Editing a minibinder against a general stress protein

The starting design is a 63-residue minibinder that rests two helices and a loop against its target, a general stress protein with an FMN-binding split barrel domain. All structures and outcomes here are computed predictions, and none has been tested experimentally.

Target sequence: MAESNENIQKVRDIIKGTRIAMLTHVDEDGRLVSKPMATQDVDFDGTVRFIAERASGQGTAIQKNPNVNVAYAGSGAWVSLSGSARIVNDTDKLRELWSSFTDSWLEGGPENPNNVLIEIDADTAEYWDSPGSSKVTQVANLIKAKVTGNTVEGENEVVDL

Starting design: SEALMPANIAVIQRAAAKFGIPEDLAFEYFEQVLRQVQAGGGDPKHMTADELYRKLADFIRAQ

This is the structural model for those sequences.
């Protein structure tokens, strides 16, 4: 239980320190395709968000097959998130996340309908912190239990699926 | 354009390597450069990678 909360905090720390992640999705031909994505400067809460162009075509592929991986390669630490993606039109969230860096590569700001969110609900995370440590945890159930207050002990426990 | 995102990251990485500073710090400096360009009425999306690099390099030298 305490170990699982420590694992989630480790995942949060690695994600927070990593500015670029690789998002892998299944394309319309069934191939695995990876693309660099700018991360958001927010604490990981089980959902990862990327800002992307609607015209990129990732949305069509994700709608057909929502299974994705997000890989973070930091300085001596790594996270692999497995989960489900969807395309979200949420201008308020875009305004919240929009930065000068976002503005340097996207046109029209948060109000431009070509700017969308790729929202990923993580199911599992595996992390490595160099040297020699590797842990896998069930992210979706841990965060859900914490939010509802339905944990068995009221502690930071991982519920195995 | 989404193609500009990795191009802008490459500018940051080039500057970090050139000046021997951590990438996080170079990223922070780059964001400050972008704010300065925008405050002066410019648009970073219309600047070349070389133009952005020169501004970032000048900013770093002034630190």
């Amino acid at each position: 239980m305490a170990e699982s909360n420590e694992n989630i905090q480790k995942v949060r720390d690695i994600i927070k320190g990593t500015r670029i992640a690789m998002l892998t999705h299944v394309d319309e031909d069934g191939r695995l395709v990876s693309k660099p994505m700018a991360t958001q400067d927010v604490d990981f809460d089980g959902t990862v968000r990327f800002i992307a162009e609607r015209a990129s075509g990732q949305g069509t592929a994700i709608q057909k097959n929502p299974n994705v991986n997000v890989a973070y390669a930091g300085s001596g630490a790594w996270v692999s998130l497995s989960g489900s993606a969807r395309i979200v039109n949420d201008t308020d969230k875009l305004r919240e996340l929009w930065s000068s860096f976002t503005d340097s590569w996207l046109e029209g700001g948060p109000e431009n309908p070509n700017n969308v969110l790729i929202e990923i609900d993580a199911d599992t995370a595996e992390y490595w912190d160099s040297p020699g440590s590797s842990k896998v945890t069930q992210v979706a159930n841990l965060i859900k239990a914490k939010v509802t207050g339905n944990t068995v002990e009221g502690e930071n426990e991982v519920v195995d699926l | 354009s989404e193609a500009l995102m990795p191009a802008n990251i490459a500018v940051i990485q080039r500057a970090a390597a050139k000046f021997g500073i951590p990438e996080d710090l170079a990223f922070e400096y780059f964001e400050q450069v972008l704010r300065q360009v925008q405050a002066g009425g410019g648009d970073p999306k219309h600047m070349t990678a070389d133009e952005l690099y020169r501004k970032l390099a000048d900013f770093i030298r002034a630190q």

The binder's M5 and I9 in helix 1, and F27 and F30 in helix 2, gather around target F101, while its L4 and M5 lie against target W105. Salt bridges join binder E2 to target K35 and binder D24 to target R19. Each design below is made from the best so far, called the template, and compared with it. Residues belong to the binder unless marked as the target's.

The first design combines I9R and D24E. I9 sits against target I20 and F101, and D24 pairs with target R19. The result is expected to be a much weaker binder and cannot be placed reliably on the target. A charged arginine probably suits that nonpolar patch poorly, though D24E may contribute.

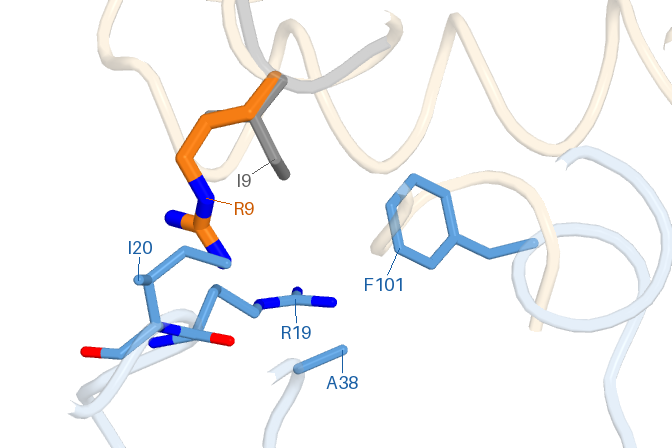
I9R laid onto the template's pose near target R19, I20 and F101, with the old side chain gray, the new one orange and target residues blue. Throughout, dashed lines are the polar contacts of just the one model drawn; the discussion ignores those that don't recur across predictions.

Next come E31R and K45N. E31 grazes target S99, S100 and F101, while loop residue K45 hydrogen bonds to the backbone of target D103 and lies along target S104 to E107. A much weaker binder is expected, with no dependable pose. Arginine might be repelled by nearby target R19, but the two edits cannot be separated.

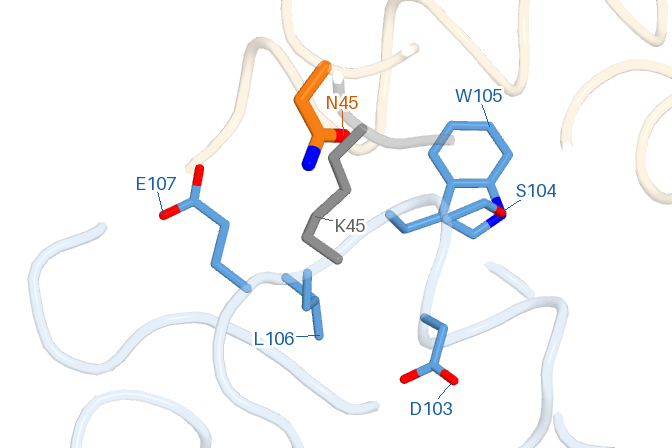
K45N beside target residues D103 to E107.

N8V replaces a helix 1 asparagine that hydrogen bonds to both the side chain and backbone of target S104. This design is expected to be a much weaker binder, and its placement is uncertain. Valine's side chain cannot form those bonds, and its branching is less favorable in a helix, so either could explain the loss.

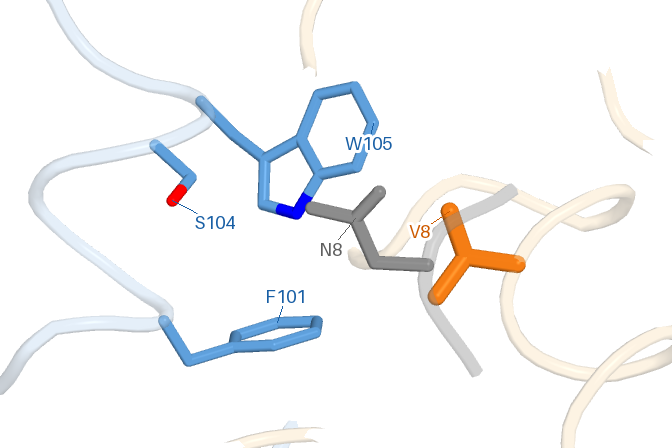
N8V with target F101, S104 and W105.

D24N puts a neutral amide in place of the helix 2 acid that pairs with target R19. It is expected to be a stronger binder and becomes the template. N24 only brushes target G17 and R19. Elsewhere, N8 and I12 gain contact with target F101 and I9 with target P36, while E2 leaves target A52. The salt bridge seems dispensable, perhaps because helix 1 settles better without it.

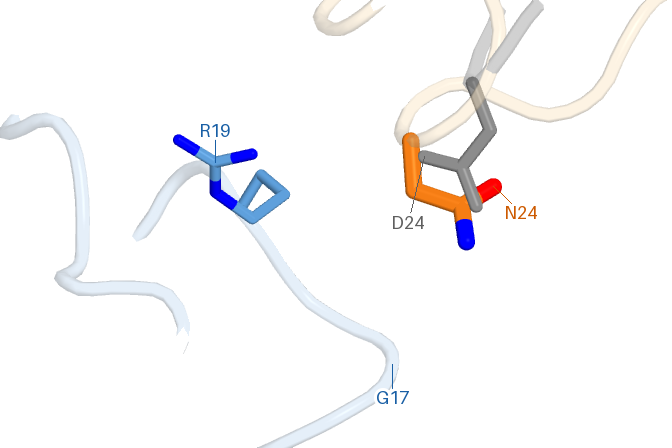
D24N beside target G17 and R19.

Another design joins E2N with E23G. E2 pairs with target K35, hydrogen bonds with target E53 despite their like charges, and touches target S56 and W105. E23 rests on target I20. The expectation is a much weaker binder, with no trustworthy pose. Glycine may remove useful packing and loosen helix 2, although E2N could share responsibility.

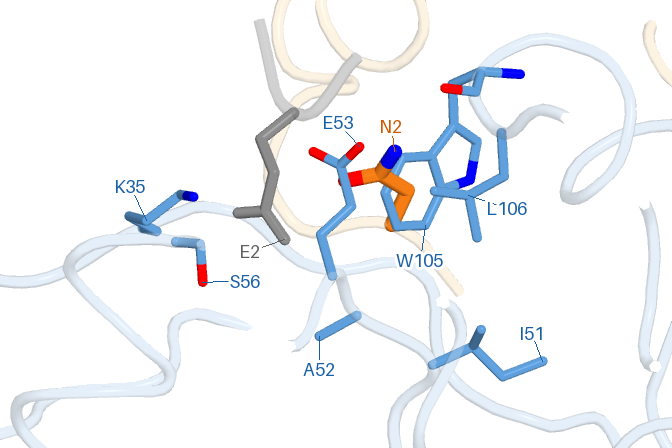
E2N laid onto the template's pose near target K35, E53, S56 and W105.

M5F puts an aromatic ring where methionine lies among target M37, F101 and W105. This is expected to be a weaker binder. F5 keeps those neighbors and adds target P36 and A38, but E2 loses packing and a hydrogen bond with target E53, and I9 shifts from target P36 to F101. The rigid ring may displace helix 1 where flexible methionine adapts.

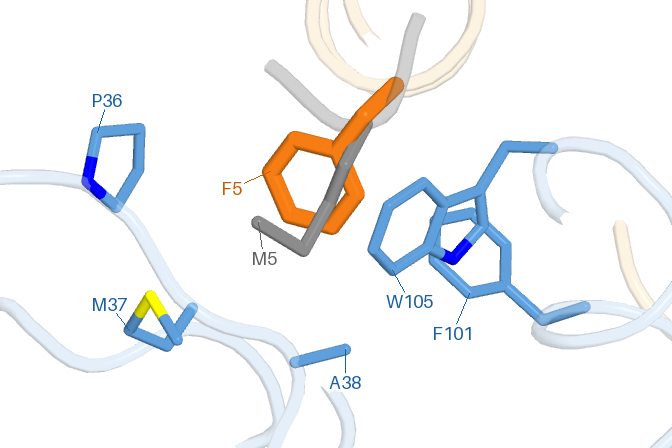
M5F among target P36, M37, A38, F101 and W105.

K45Q changes the lysine that bonds to the backbone of target D103 and runs along target S104 to E107. Binding is expected to be about as strong, so the template keeps lysine. Q45 retains that bond and adds one to the backbone of target L106, but leaves target E107, and P44 loses target S104. A positive charge appears unnecessary here.

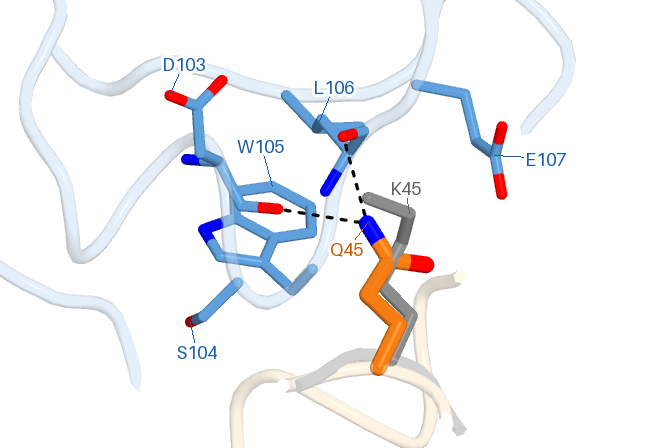
K45Q alongside target residues D103 to E107.

R35L and K45W change that same lysine along with a helix 2 arginine that only skims target S100. The pair is expected to give a much weaker binder, whose position on the target is unresolved. Tryptophan may be too bulky for a site that accepts lysine or glutamine, but R35L is not tested alone.

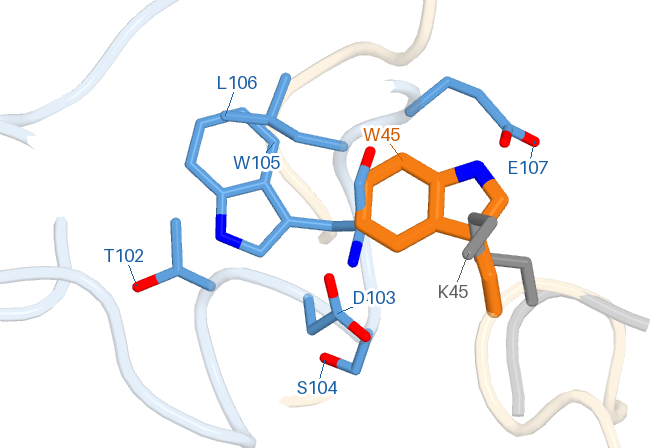
K45W laid onto the template's pose beside target residues T102 to E107.

P6Y and V11I both fall in helix 1, where P6 hardly reaches target P36 and V11 has no lasting target contact. This design is expected to be a much stronger binder, and both edits enter the template. Y6 packs against target P36, while I11 stays off the interface. E2, P44 and K45 each give up some packing. Aromatic rings sit well on proline, and removing the binder's own proline may steady the helix, although V11I could also help.

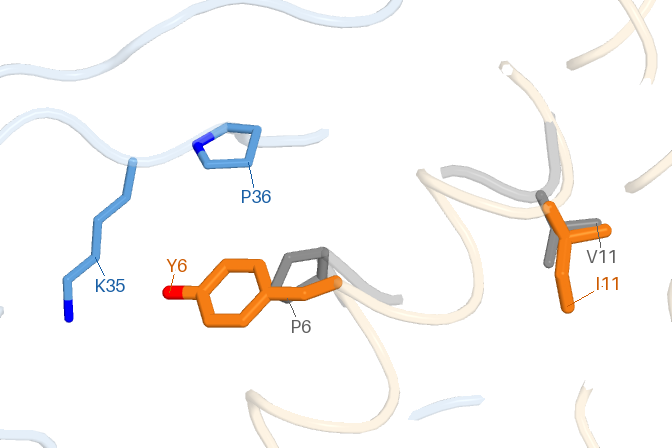
P6Y and V11I with target K35 and P36.

The next design carries S1M and E31W. S1 makes a backbone-to-backbone hydrogen bond with target W105. In this template, E31 forms a salt bridge with target R19 and bonds through its backbone to target S100. A much weaker binder is expected, and no reliable pose emerges. Trading the charge pair for a large ring is one plausible cause, and enlarging the first residue is another.

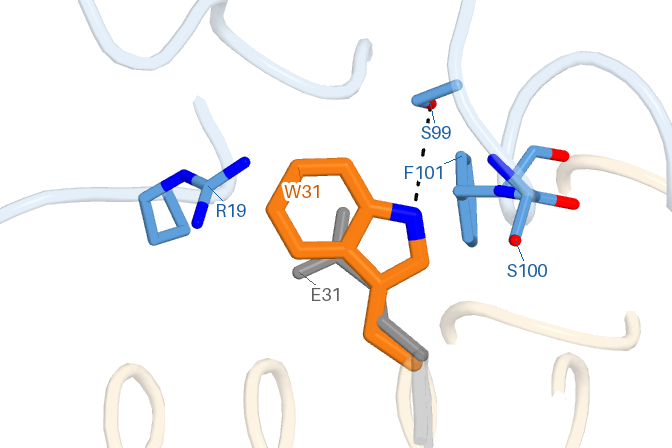
E31W near target R19, S99, S100 and F101.

S1Y changes only the terminal serine, whose backbone bonds to target W105. The design is expected to be a much weaker binder. Y1 lies against target W105 and E107, but the hydrogen bond is gone. A small residue probably lets the backbones meet, and the new packing does not seem to compensate.

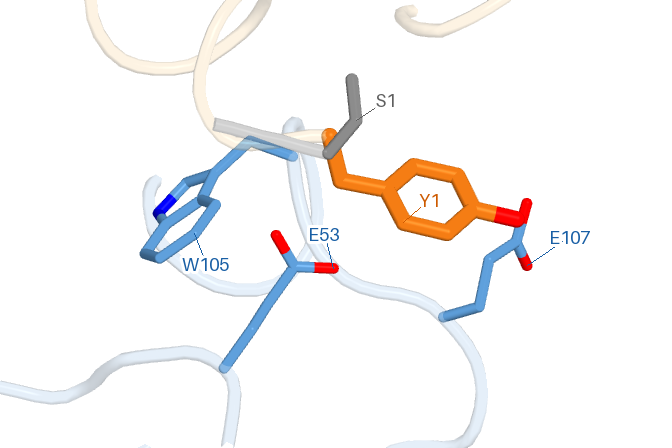
S1Y with target E53, W105 and E107.

E2Y replaces a glutamate whose backbone bonds to target E53 and whose charge sits close to that same acid. Predicted binding is essentially unchanged, and E2 stays in the template. Y2 packs against target E53, S56 and W105 and hydrogen bonds to target Q58 and the backbone of target E53. These contacts look favorable and do not explain the lack of gain.

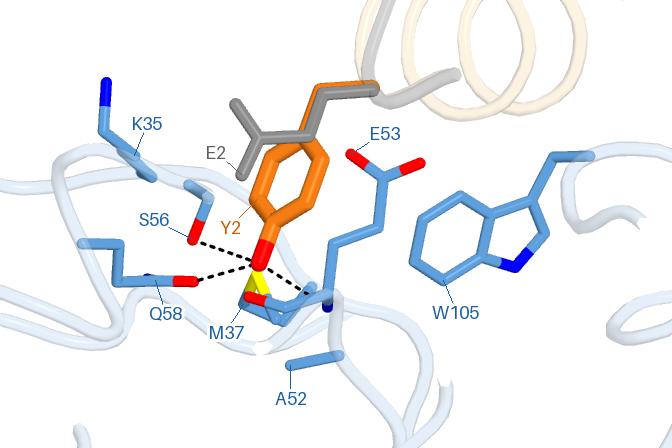
E2Y among target E53, S56, Q58 and W105.

F27M and F30T exchange two rings in helix 2. F27 touches target R19, I20, A38 and F101, and F30 also meets target F101. The outcome is expected to be a weaker binder. M27 keeps only target R19 and F101, and T30 has no persistent contact. Thinner nonpolar packing probably outweighs the contacts that P44 and K45 gain in the loop.

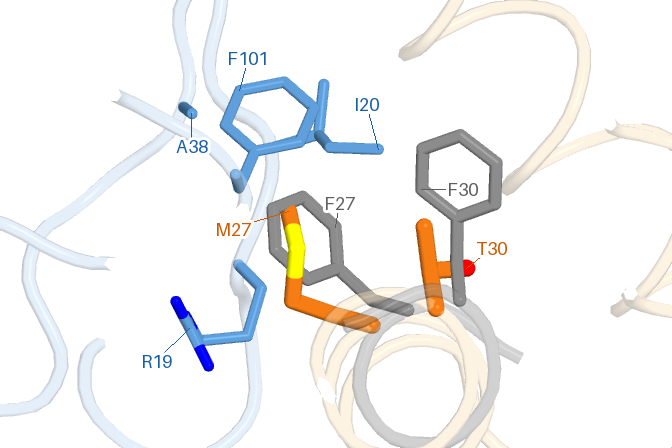
F27M and F30T with target R19, I20, A38 and F101.

I9W comes with L34Q. I9 nestles against target I20, P36 and M37, and L34 against target S100 and S104. Together they are expected to make a much weaker binder. W9 contacts target R19 and I20, and Q34 keeps only target S104. E31 gains contacts, but F27 loses target I20 and A38, and N8 loses target F101. Tryptophan may crowd its neighbors, though L34Q could also matter.

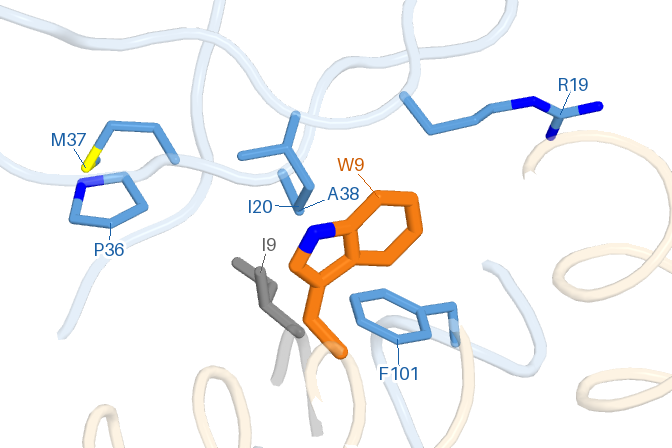
I9W near target R19, I20, P36 and M37.

Y6E and F27L replace the tyrosine on target P36 and the phenylalanine spanning target R19, I20, A38 and F101. A much weaker binder is expected. E6 forms a salt bridge with target K35, but L27 no longer reaches target I20 or A38, and E31 loses its pairing with target R19. The new charge pair apparently cannot make up for what is lost with the two rings.

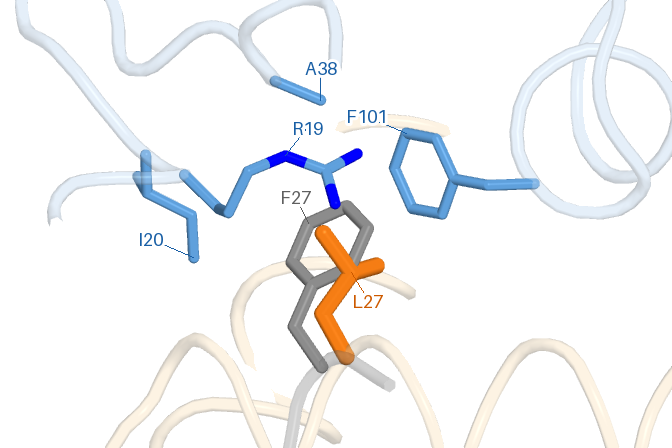
F27L beside target R19, I20, A38 and F101.

E2D and N8S shorten two helix 1 side chains. E2 sits by target E53, while N8 touches target F101 and hydrogen bonds to target S104. This design is expected to be a much weaker binder. D2 keeps the contacts of E2, whereas S8 still touches target F101 but loses the bond, and I12 leaves target F101. Taken with N8V, this suggests position 8 as the likelier cause.

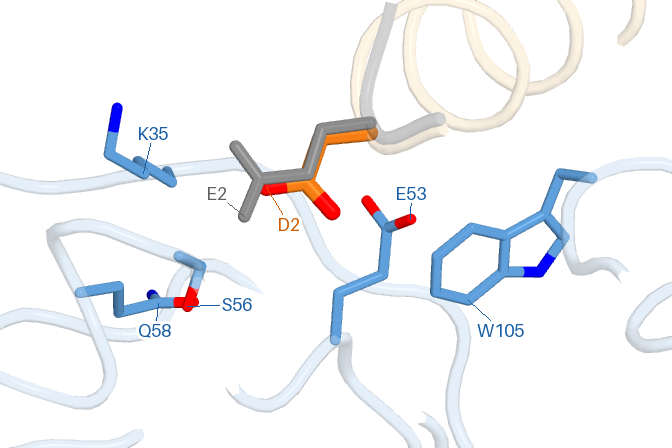
E2D near target K35, E53, S56 and W105.

E28D shortens a helix 2 glutamate that has no consistent contact with the target. It is expected to be neither a stronger nor a weaker binder, and the template stands. D28 also stays clear of the target, which probably explains the tolerance, while E31 picks up contact with target F101.

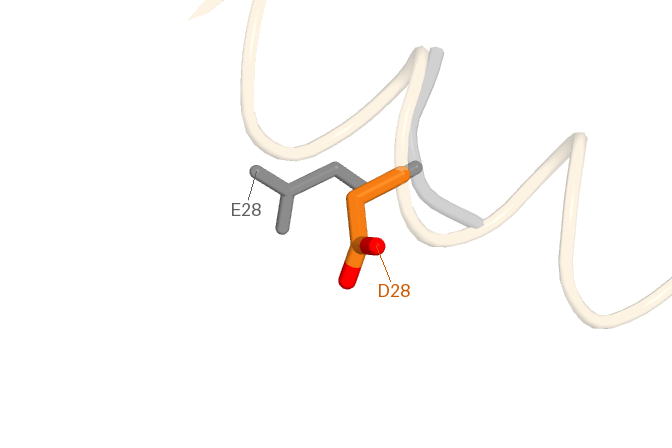
E28D, with no target residue near enough to be drawn.

The best design overall carries D24N, P6Y and V11I. It is expected to be a much stronger binder than the starting design, and its interface is predicted with confidence.

Final design: SEALMYANIAIIQRAAAKFGIPENLAFEYFEQVLRQVQAGGGDPKHMTADELYRKLADFIRAQ

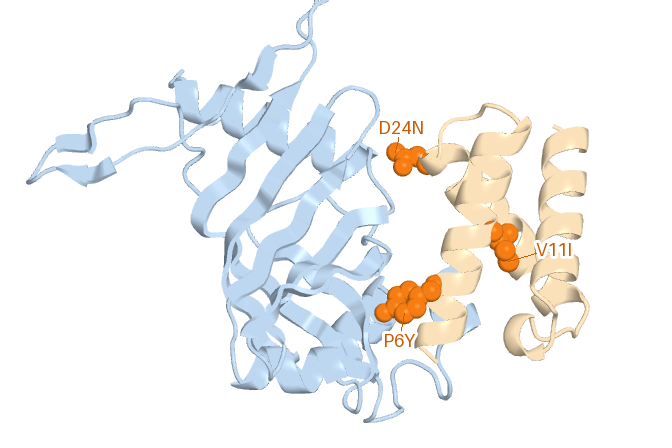
The final complex, with the target pale blue, the binder pale orange and the side chains changed by P6Y, V11I and D24N as orange spheres.

Against this target, the predictions favor well-fitted nonpolar packing over target I20, P36, M37, F101 and W105. That means flexible methionine at binder position 5, isoleucine at 9, phenylalanines at 27 and 30, and tyrosine at 6 against target P36, though only position 5 among these is varied alone. Around this core they favor a small serine at 1, with its backbone bonded to target W105, and asparagine at 8, bonded to target S104. Near target R19, neutral asparagine is preferred to aspartate at 24, while E31 supplies a salt bridge. Position 45 accepts a long polar side chain, lysine or glutamine, and tyrosine at 2 or aspartate at 28 makes little difference.

The predictions disfavor aromatic rings at 1 and 5 and the loss of the hydrogen bond at 8. Paired edits also argue, less directly, against charge or bulk at 9, arginine or tryptophan at 31, tryptophan at 45, glycine at 23 and smaller side chains at 27 and 30. New contacts alone do not ensure stronger predicted binding, especially when they displace existing ones.